User: The target is a DUF6888 domain-containing protein from Cyanophyceae, possibly just one domain of it, and the binder is a nanobody.

Target: MTNSEEQGANYSYEKYTAQLLTCFSLTYWATKMYLPVNVVRVDERTGQVFFLAGEETAILINRNGLWRLL

Starting binder: QLQLVESGGGLVQPGGSLRLSCEASGFTYSEYNVAWYRQAPGKQRELVAFIDDDGFTLYADSVKGRFTISRDNAKNTVYLQMNSLRPEDTAIYYCAKPDQDSRKKRKTYWGKGTPVTVSS

This is the structural model for those sequences.
């Protein structure tokens, strides 16, 4: 009855989905504003993603996909 | 020549609403790619909302559910409807548009800003 194996495979993709969607949305925004995406970097200790568009737009993407300007 | 003029700012009580306008003049189709930014005294300018020519929208997490960006193509105007305003929304609000004619380095056209003060 359990679907642990299938659920496990789906679960491995799902744990990054929120960050992936945010990263794509920010990349799309930067592209449309003609801003280069200069840095995308994962902090392995925290799991947060640092996103730099242009020279001054520094953004932190939390594990839950919420983002804020630094 | 492209100009961006913001209007609609003012003084409002917490919980109130304002509608900002960003009117682009000088033309062209690409004017649909517009971002709203804000800058409070002593802070960096921050992205608030973005809309493109396909209707894609992006909002800062701090304003999601309270602010709505929209456009009126016939008037070359982009709006920012700001509801449930809080004191932390106090800032000068700027609209910005990408420079499509630059061949060197991309840069942003900025309006002069419209001040918004949220205070009891």

Where does the binder sit?

Model: It covers a largely hydrophobic site: the target helix bearing Ser25, Tyr28, Trp29, Lys32 and Met33, the loop residue Tyr34, and a strand with Leu66, Trp67 and Leu69. All structures and binding outcomes here are computed predictions, not measurements. Numbering is sequential along each chain, without an antibody scheme. Each step is made on, and compared with, the best design so far, called the template.

User: I'm thinking about p.Asp53Asn + p.Leu58Arg for the binder. Worth it?

Model: Probably not; binding is predicted to fall. In the template's CDR2, Asp53 forms a salt bridge with target Lys32, and Leu58 lies against target Trp29 and Trp67. The variant cannot be placed reliably. Removing the acid or putting a charge between aromatic rings could each be responsible.

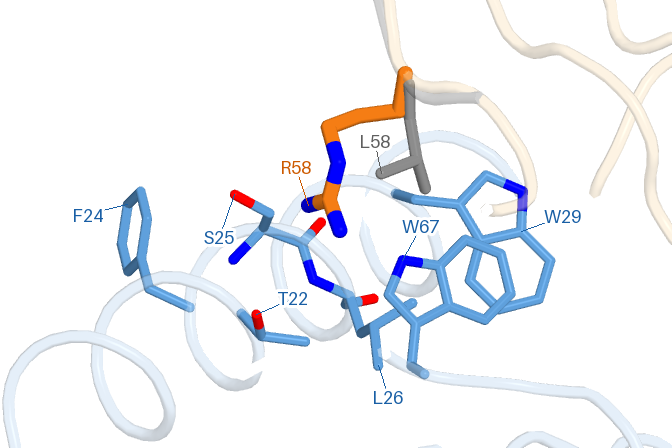
Close-up of p.Leu58Arg, laid onto the template's pose, with the old side chain gray, the new one orange and target residues, including Trp29 and Trp67, blue. Here and below, any dashes link polar atoms that lie close in one sampled model; some don't hold up in repeat predictions, and the text doesn't count them.

User: Could p.Phe50Tyr give the binder a tighter hold?

Model: No, the predicted hold stays similar. Either ring at this CDR2 position meets target Trp29, Lys32 and Met33, so the hydroxyl seems tolerated. Binder Asp54 gains polar contacts with target Tyr28 and Lys32, while binder Asp52 loses its packing against that tyrosine. The template keeps phenylalanine.

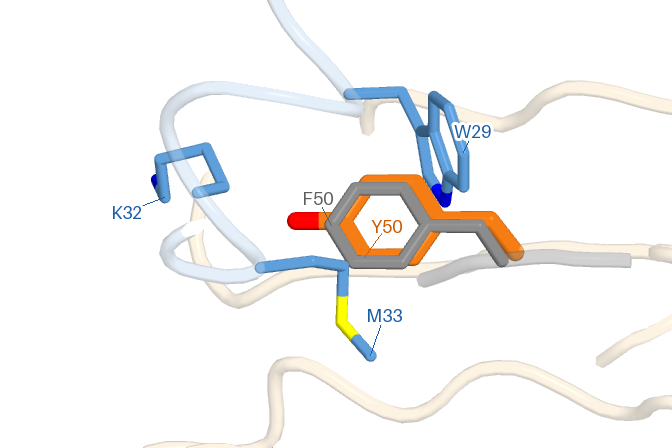
The p.Phe50Tyr replacement beside target Trp29, Lys32 and Met33.

User: How does p.Asp52Val + p.Pro98Trp fare compared with the template?

Model: It is predicted to fare worse. Binder Asp52 hydrogen-bonds to target Tyr28 and pairs with target Lys32, while Pro98 in CDR3 rests on target Met33 and Tyr34. No dependable arrangement emerges for the variant. Tryptophan may be too large for proline's place, but the two effects cannot be separated.

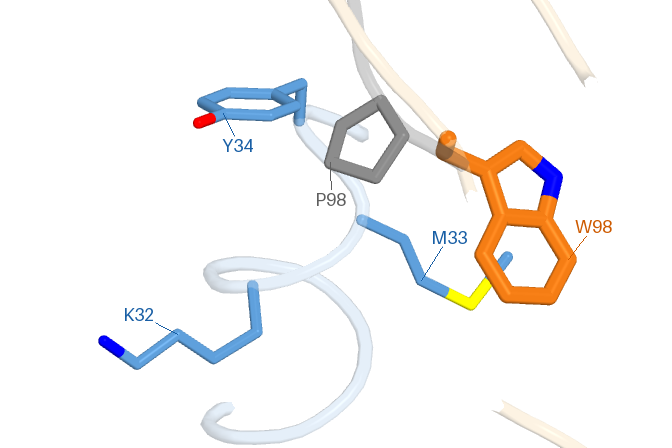
The p.Pro98Trp replacement with target Lys32, Met33 and Tyr34.

User: What is the expected binding outcome of p.Phe56Asp?

Model: Probably diminished binding. Phe56 in CDR2 leans on target Ser25 and Tyr28. The variant's position is uncertain, but a short, charged side chain is presumably a poor substitute for a ring covering this part of the helix.

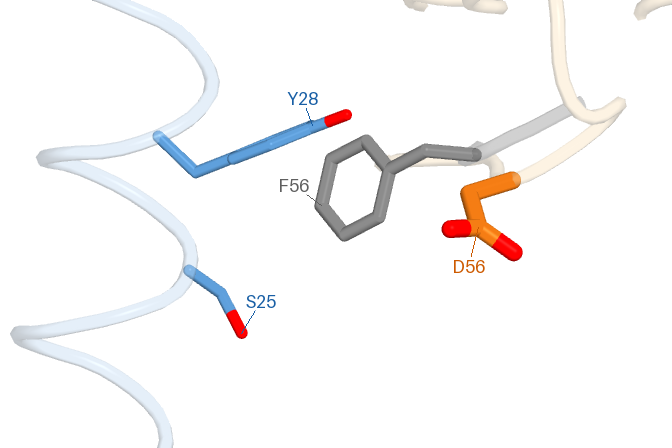
The p.Phe56Asp replacement near target Ser25 and Tyr28.

User: Explain what p.Arg106Asn does to binding.

Model: It leaves predicted binding about unchanged, so arginine stays. Arg106 in CDR3 lies against target Tyr34, whereas asparagine only grazes target Tyr34, Leu35 and Pro36. The long side chain's contact apparently contributes little.

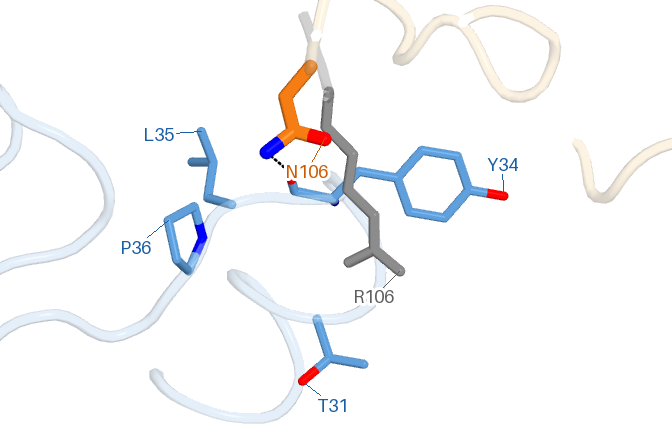
The p.Arg106Asn replacement with target Thr31, Tyr34, Leu35 and Pro36.

User: Is p.Tyr59Val worth making?

Model: Not for binding; no real change is expected. Both residues at this CDR2 position only brush target Trp67, which suggests there is little contact to lose. The template is unchanged.

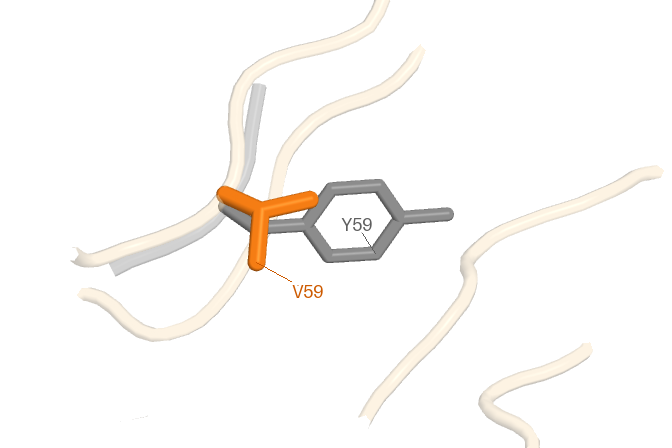
The p.Tyr59Val replacement, with no target residue close enough to be drawn.

User: Could p.Leu58Asp tighten the hold?

Model: No, a far looser hold is predicted. The binder gives up the leucine that meets target Trp29 and Trp67, and no longer settles into a trustworthy pose. Burying a carboxylate there would mean stripping away its water with little in return, a likely cause.

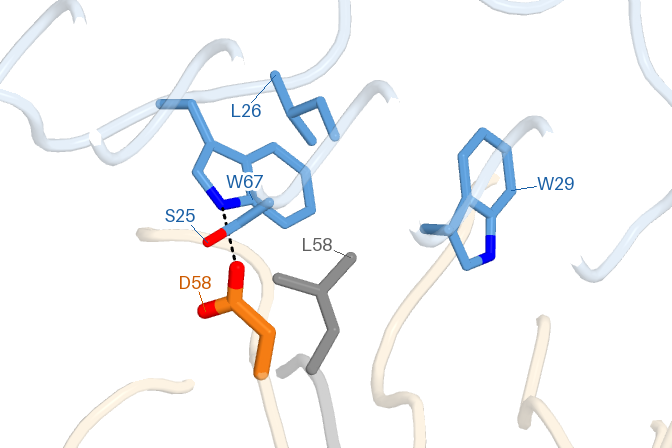
The p.Leu58Asp replacement among target Ser25, Leu26, Trp29 and Trp67.

User: How does p.Leu58Tyr fare?

Model: Worse than the template, by prediction. Tyrosine might seem a natural partner for target Trp29 and Trp67, yet the variant has no reliable placement. Together with the other replacements here, this suggests that leucine's size and shape matter as well as its nonpolar character.

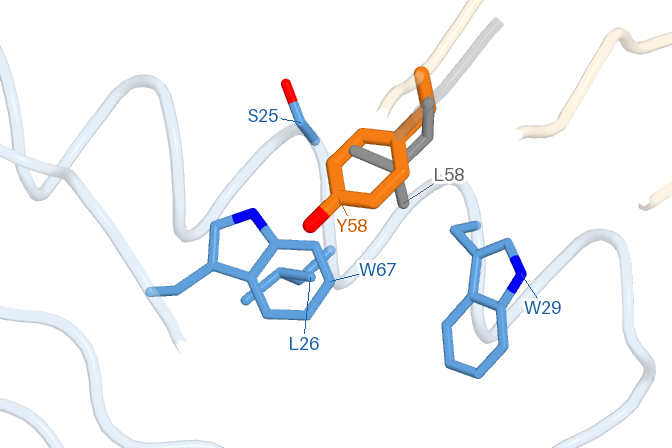
The p.Leu58Tyr replacement among target Ser25, Leu26, Trp29 and Trp67.

User: What outcome is expected from p.Asp52Phe?

Model: Binding is expected to diminish. Phenylalanine cannot reproduce binder Asp52's hydrogen bond to target Tyr28 or its salt bridge with target Lys32, and it needs much more room. Crowding is plausible, though the variant's geometry is too uncertain to tell.

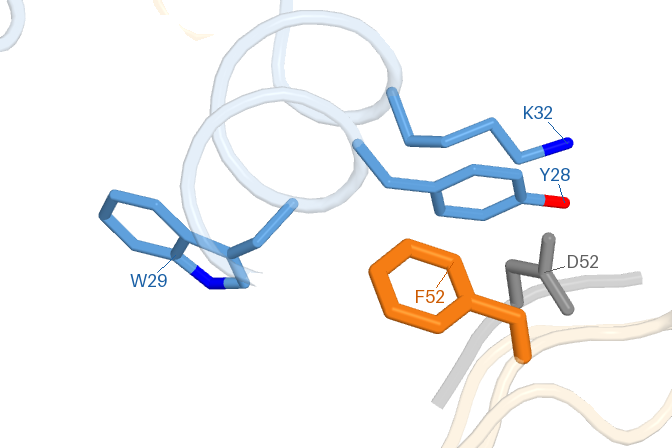
The p.Asp52Phe replacement beside target Tyr28, Trp29 and Lys32.

User: What does p.Thr108Val do to binding?

Model: It greatly enhances predicted binding, and this variant becomes the template. Thr108 in CDR3 has no steady target contact, whereas valine presses against target Met33. Exchanging a hydroxyl for a methyl keeps the shape and probably suits the nonpolar methionine better. In the binder's framework, Tyr37 now packs against and hydrogen-bonds to target Trp29, and Gln44 hydrogen-bonds to the backbone of target Leu70. The gain comes even though binder Asp52 and Asp53 lose their salt bridges to target Lys32.

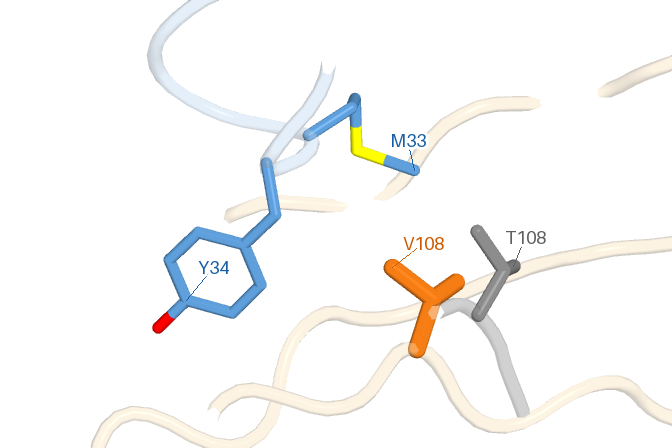
The p.Thr108Val replacement with target Met33 and Tyr34.

User: I'm considering p.Ala35Met. Worth it?

Model: Probably not; a fall in binding is predicted. Ala35 in CDR1 touches target Met33, and methionine also reaches target Trp29. Binder Asp52 regains its salt bridge, but binder Tyr37 loses its contacts with Trp29, and binder Leu58 leaves target Ser25. The longer side chain seems to displace useful neighbours.

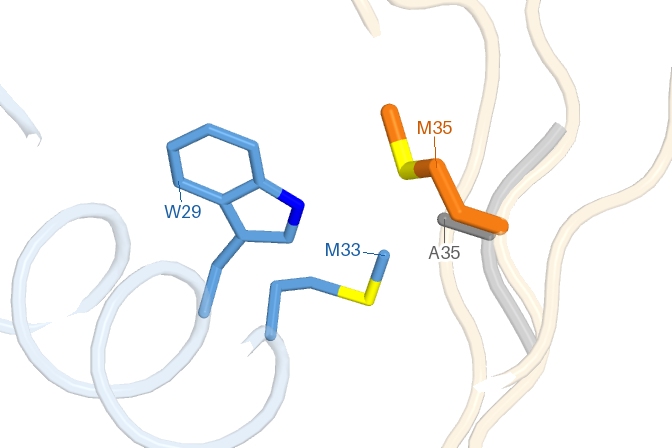
The p.Ala35Met replacement next to target Trp29 and Met33.

User: Could p.Asp52Pro give a tighter hold?

Model: No, the modelled hold stays similar, and the template stands. Proline still touches target Tyr28, without aspartate's hydrogen bond. Binder Asp54 gains a backbone hydrogen bond to that tyrosine, and binder Asn33 and Asp53 engage target Lys32, while binder Tyr37 and Phe56 lose some packing. A compact residue appears acceptable at 52, perhaps because its neighbours compensate.

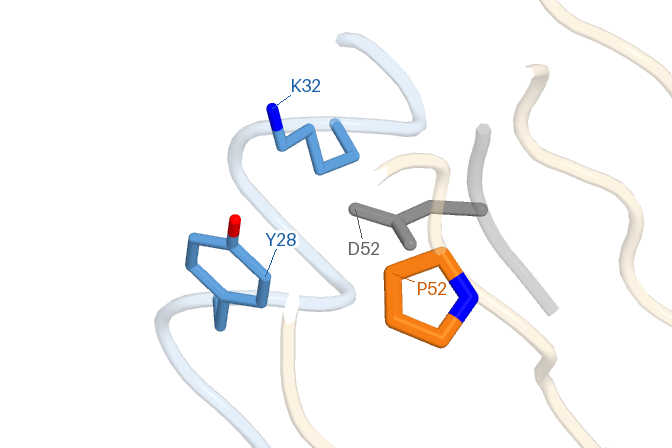
The p.Asp52Pro replacement with target Tyr28 and Lys32.

User: How does p.Tyr32Leu fare relative to the template?

Model: It is predicted to fare better, and is carried forward. Neither residue at this CDR1 position makes steady contact with the target, so direct contacts don't explain the result. Binder Asp52 and Asp53 do recover their salt bridges with target Lys32, possibly through a shift in the loops.

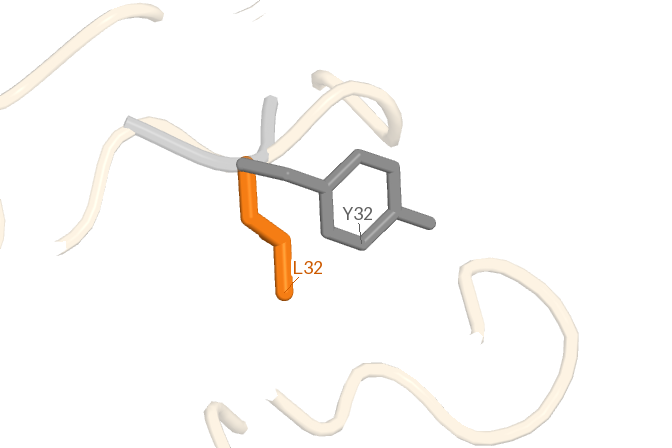
The p.Tyr32Leu replacement, with no target residue near enough to be shown.

User: What is the expected outcome of p.Gln100Tyr + p.Val108Thr?

Model: Greatly diminished binding is expected. In CDR3, Tyr100 rests on target Tyr34, which glutamine only skims, but Thr108 hardly reaches target Met33. Binder Gln44 and Asp99 also lose hydrogen bonds, and binder Leu58 comes off target Ser25. Given the earlier single replacement at 108, losing valine is the likelier cause; the tyrosine's own effect is unknown.

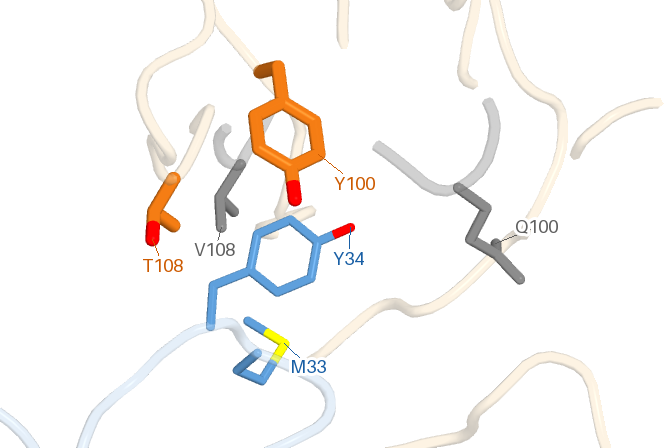
The p.Gln100Tyr + p.Val108Thr replacements with target Met33 and Tyr34.

User: Explain what p.Phe50Met + p.Pro98Met does.

Model: It severely impairs predicted binding. Binder Phe50 spans target Trp29, Lys32 and Met33, and binder Pro98 meets target Met33 and Tyr34. The variant finds no convincing pose. Flexible methionines may fail to reproduce the fit of these rings, though neither replacement can be blamed alone.

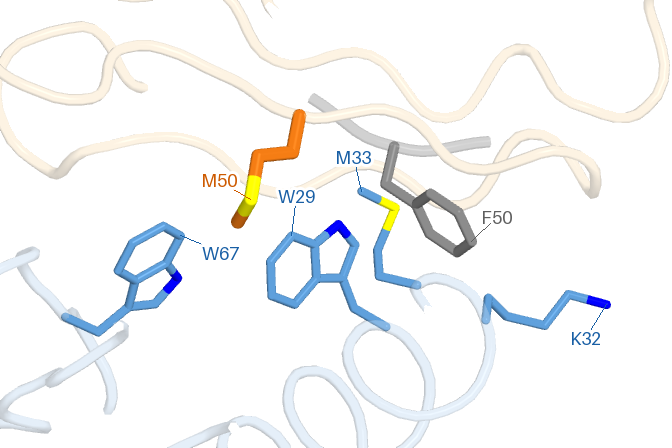
The p.Phe50Met replacement among target Trp29, Lys32, Met33 and Trp67.

User: Would p.Asn33Ile + p.Asp52Ser be worth it?

Model: Probably, yes. A gain in binding is predicted, and both enter the template. In CDR1, Ile33 lies against target Lys32, which asparagine scarcely reaches. Binder Ser52 stays against target Tyr28, without aspartate's hydrogen bond or its salt bridge to Lys32. Isoleucine may suit the lysine's hydrocarbon stem while binder Asp53 still pairs with its charge, but the credit belongs to the pair.

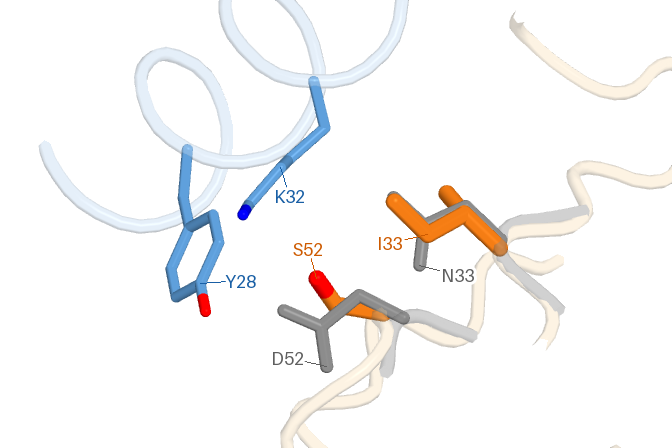
The p.Asn33Ile + p.Asp52Ser replacements beside target Tyr28 and Lys32.

User: Could p.Asp99Ser strengthen the hold?

Model: No, a similar hold is predicted, so aspartate remains. This CDR3 residue hydrogen-bonds to target Tyr34 through its backbone, which serine does too, probably explaining the tolerance. An added contact between binder Pro98 and target Lys32 brings no evident benefit.

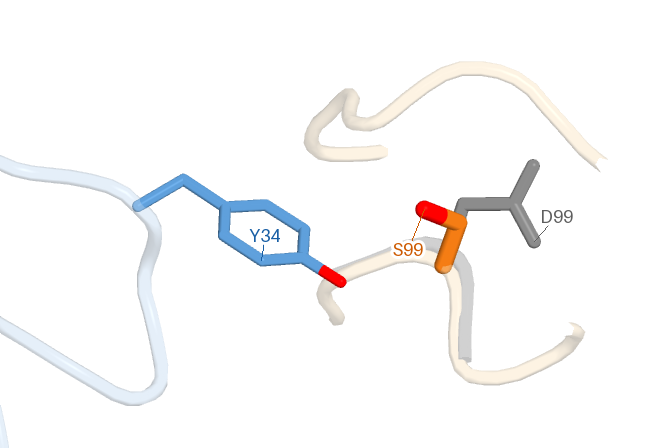
The p.Asp99Ser replacement with target Tyr34.

User: How does p.Pro98Val fare against the target?

Model: Far worse than the template, by prediction. Valine touches target Met33 and Tyr34 as proline does, so the local contacts don't account for it. Further away, binder Tyr37 loses its hydrogen bond to target Trp29, and binder Gln44 its packing against target Leu69. Proline's constrained backbone may hold CDR3 in a shape that seats the whole binder.

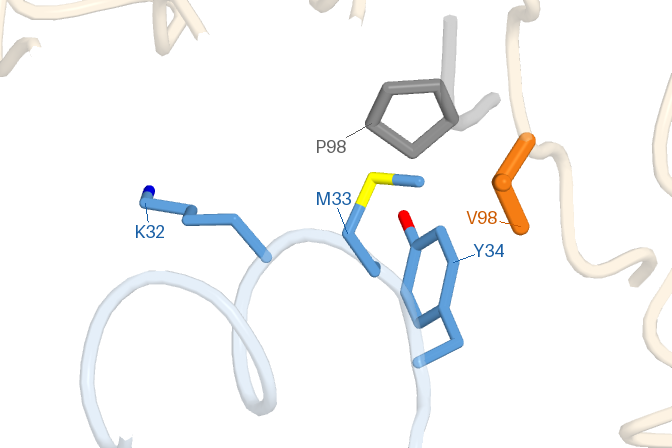
The p.Pro98Val replacement near target Lys32, Met33 and Tyr34.

User: Which design ranks highest overall?

Model: The one carrying p.Tyr32Leu + p.Asn33Ile + p.Asp52Ser + p.Thr108Val. It is predicted to bind far better than the starting binder, with a confidently modelled interface.

Its sequence: QLQLVESGGGLVQPGGSLRLSCEASGFTYSELIVAWYRQAPGKQRELVAFISDDGFTLYADSVKGRFTISRDNAKNTVYLQMNSLRPEDTAIYYCAKPDQDSRKKRKVYWGKGTPVTVSS

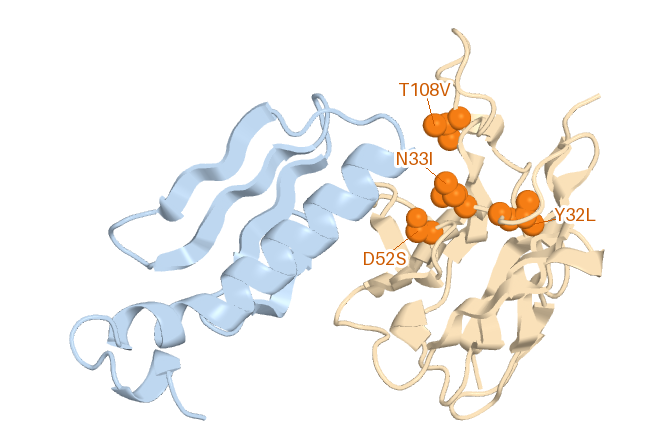
The whole final complex, with the target pale blue, the binder pale orange and the side chains that differ from the start as orange spheres.

User: So what does this target want from a binder?

Model: The predictions favor a closely fitted, mostly nonpolar surface over target Trp29, Met33 and Trp67. On the binder, the clearest preferences are valine at 108 against the methionine, proline at 98 and leucine at 58. Aromatic rings suit 50 and 56, and a small alanine at 35 seems to leave room for framework Tyr37. Binder Leu47, Ala60 and Asp61 meet the target's strand, though no step tests them.

Around target Tyr28 and Lys32, the predictions favor a compact residue at binder position 52, which need not be acidic; serine there with isoleucine at 33 ranks best. Leucine at binder position 32 appears to help indirectly, while 59, 99 and 106 tolerate the replacements tried. The predictions argue against aspartate at 56 or 58, threonine at 108, and added bulk at 35, 52 or 58. A new contact is worth judging alongside what it costs elsewhere in the interface.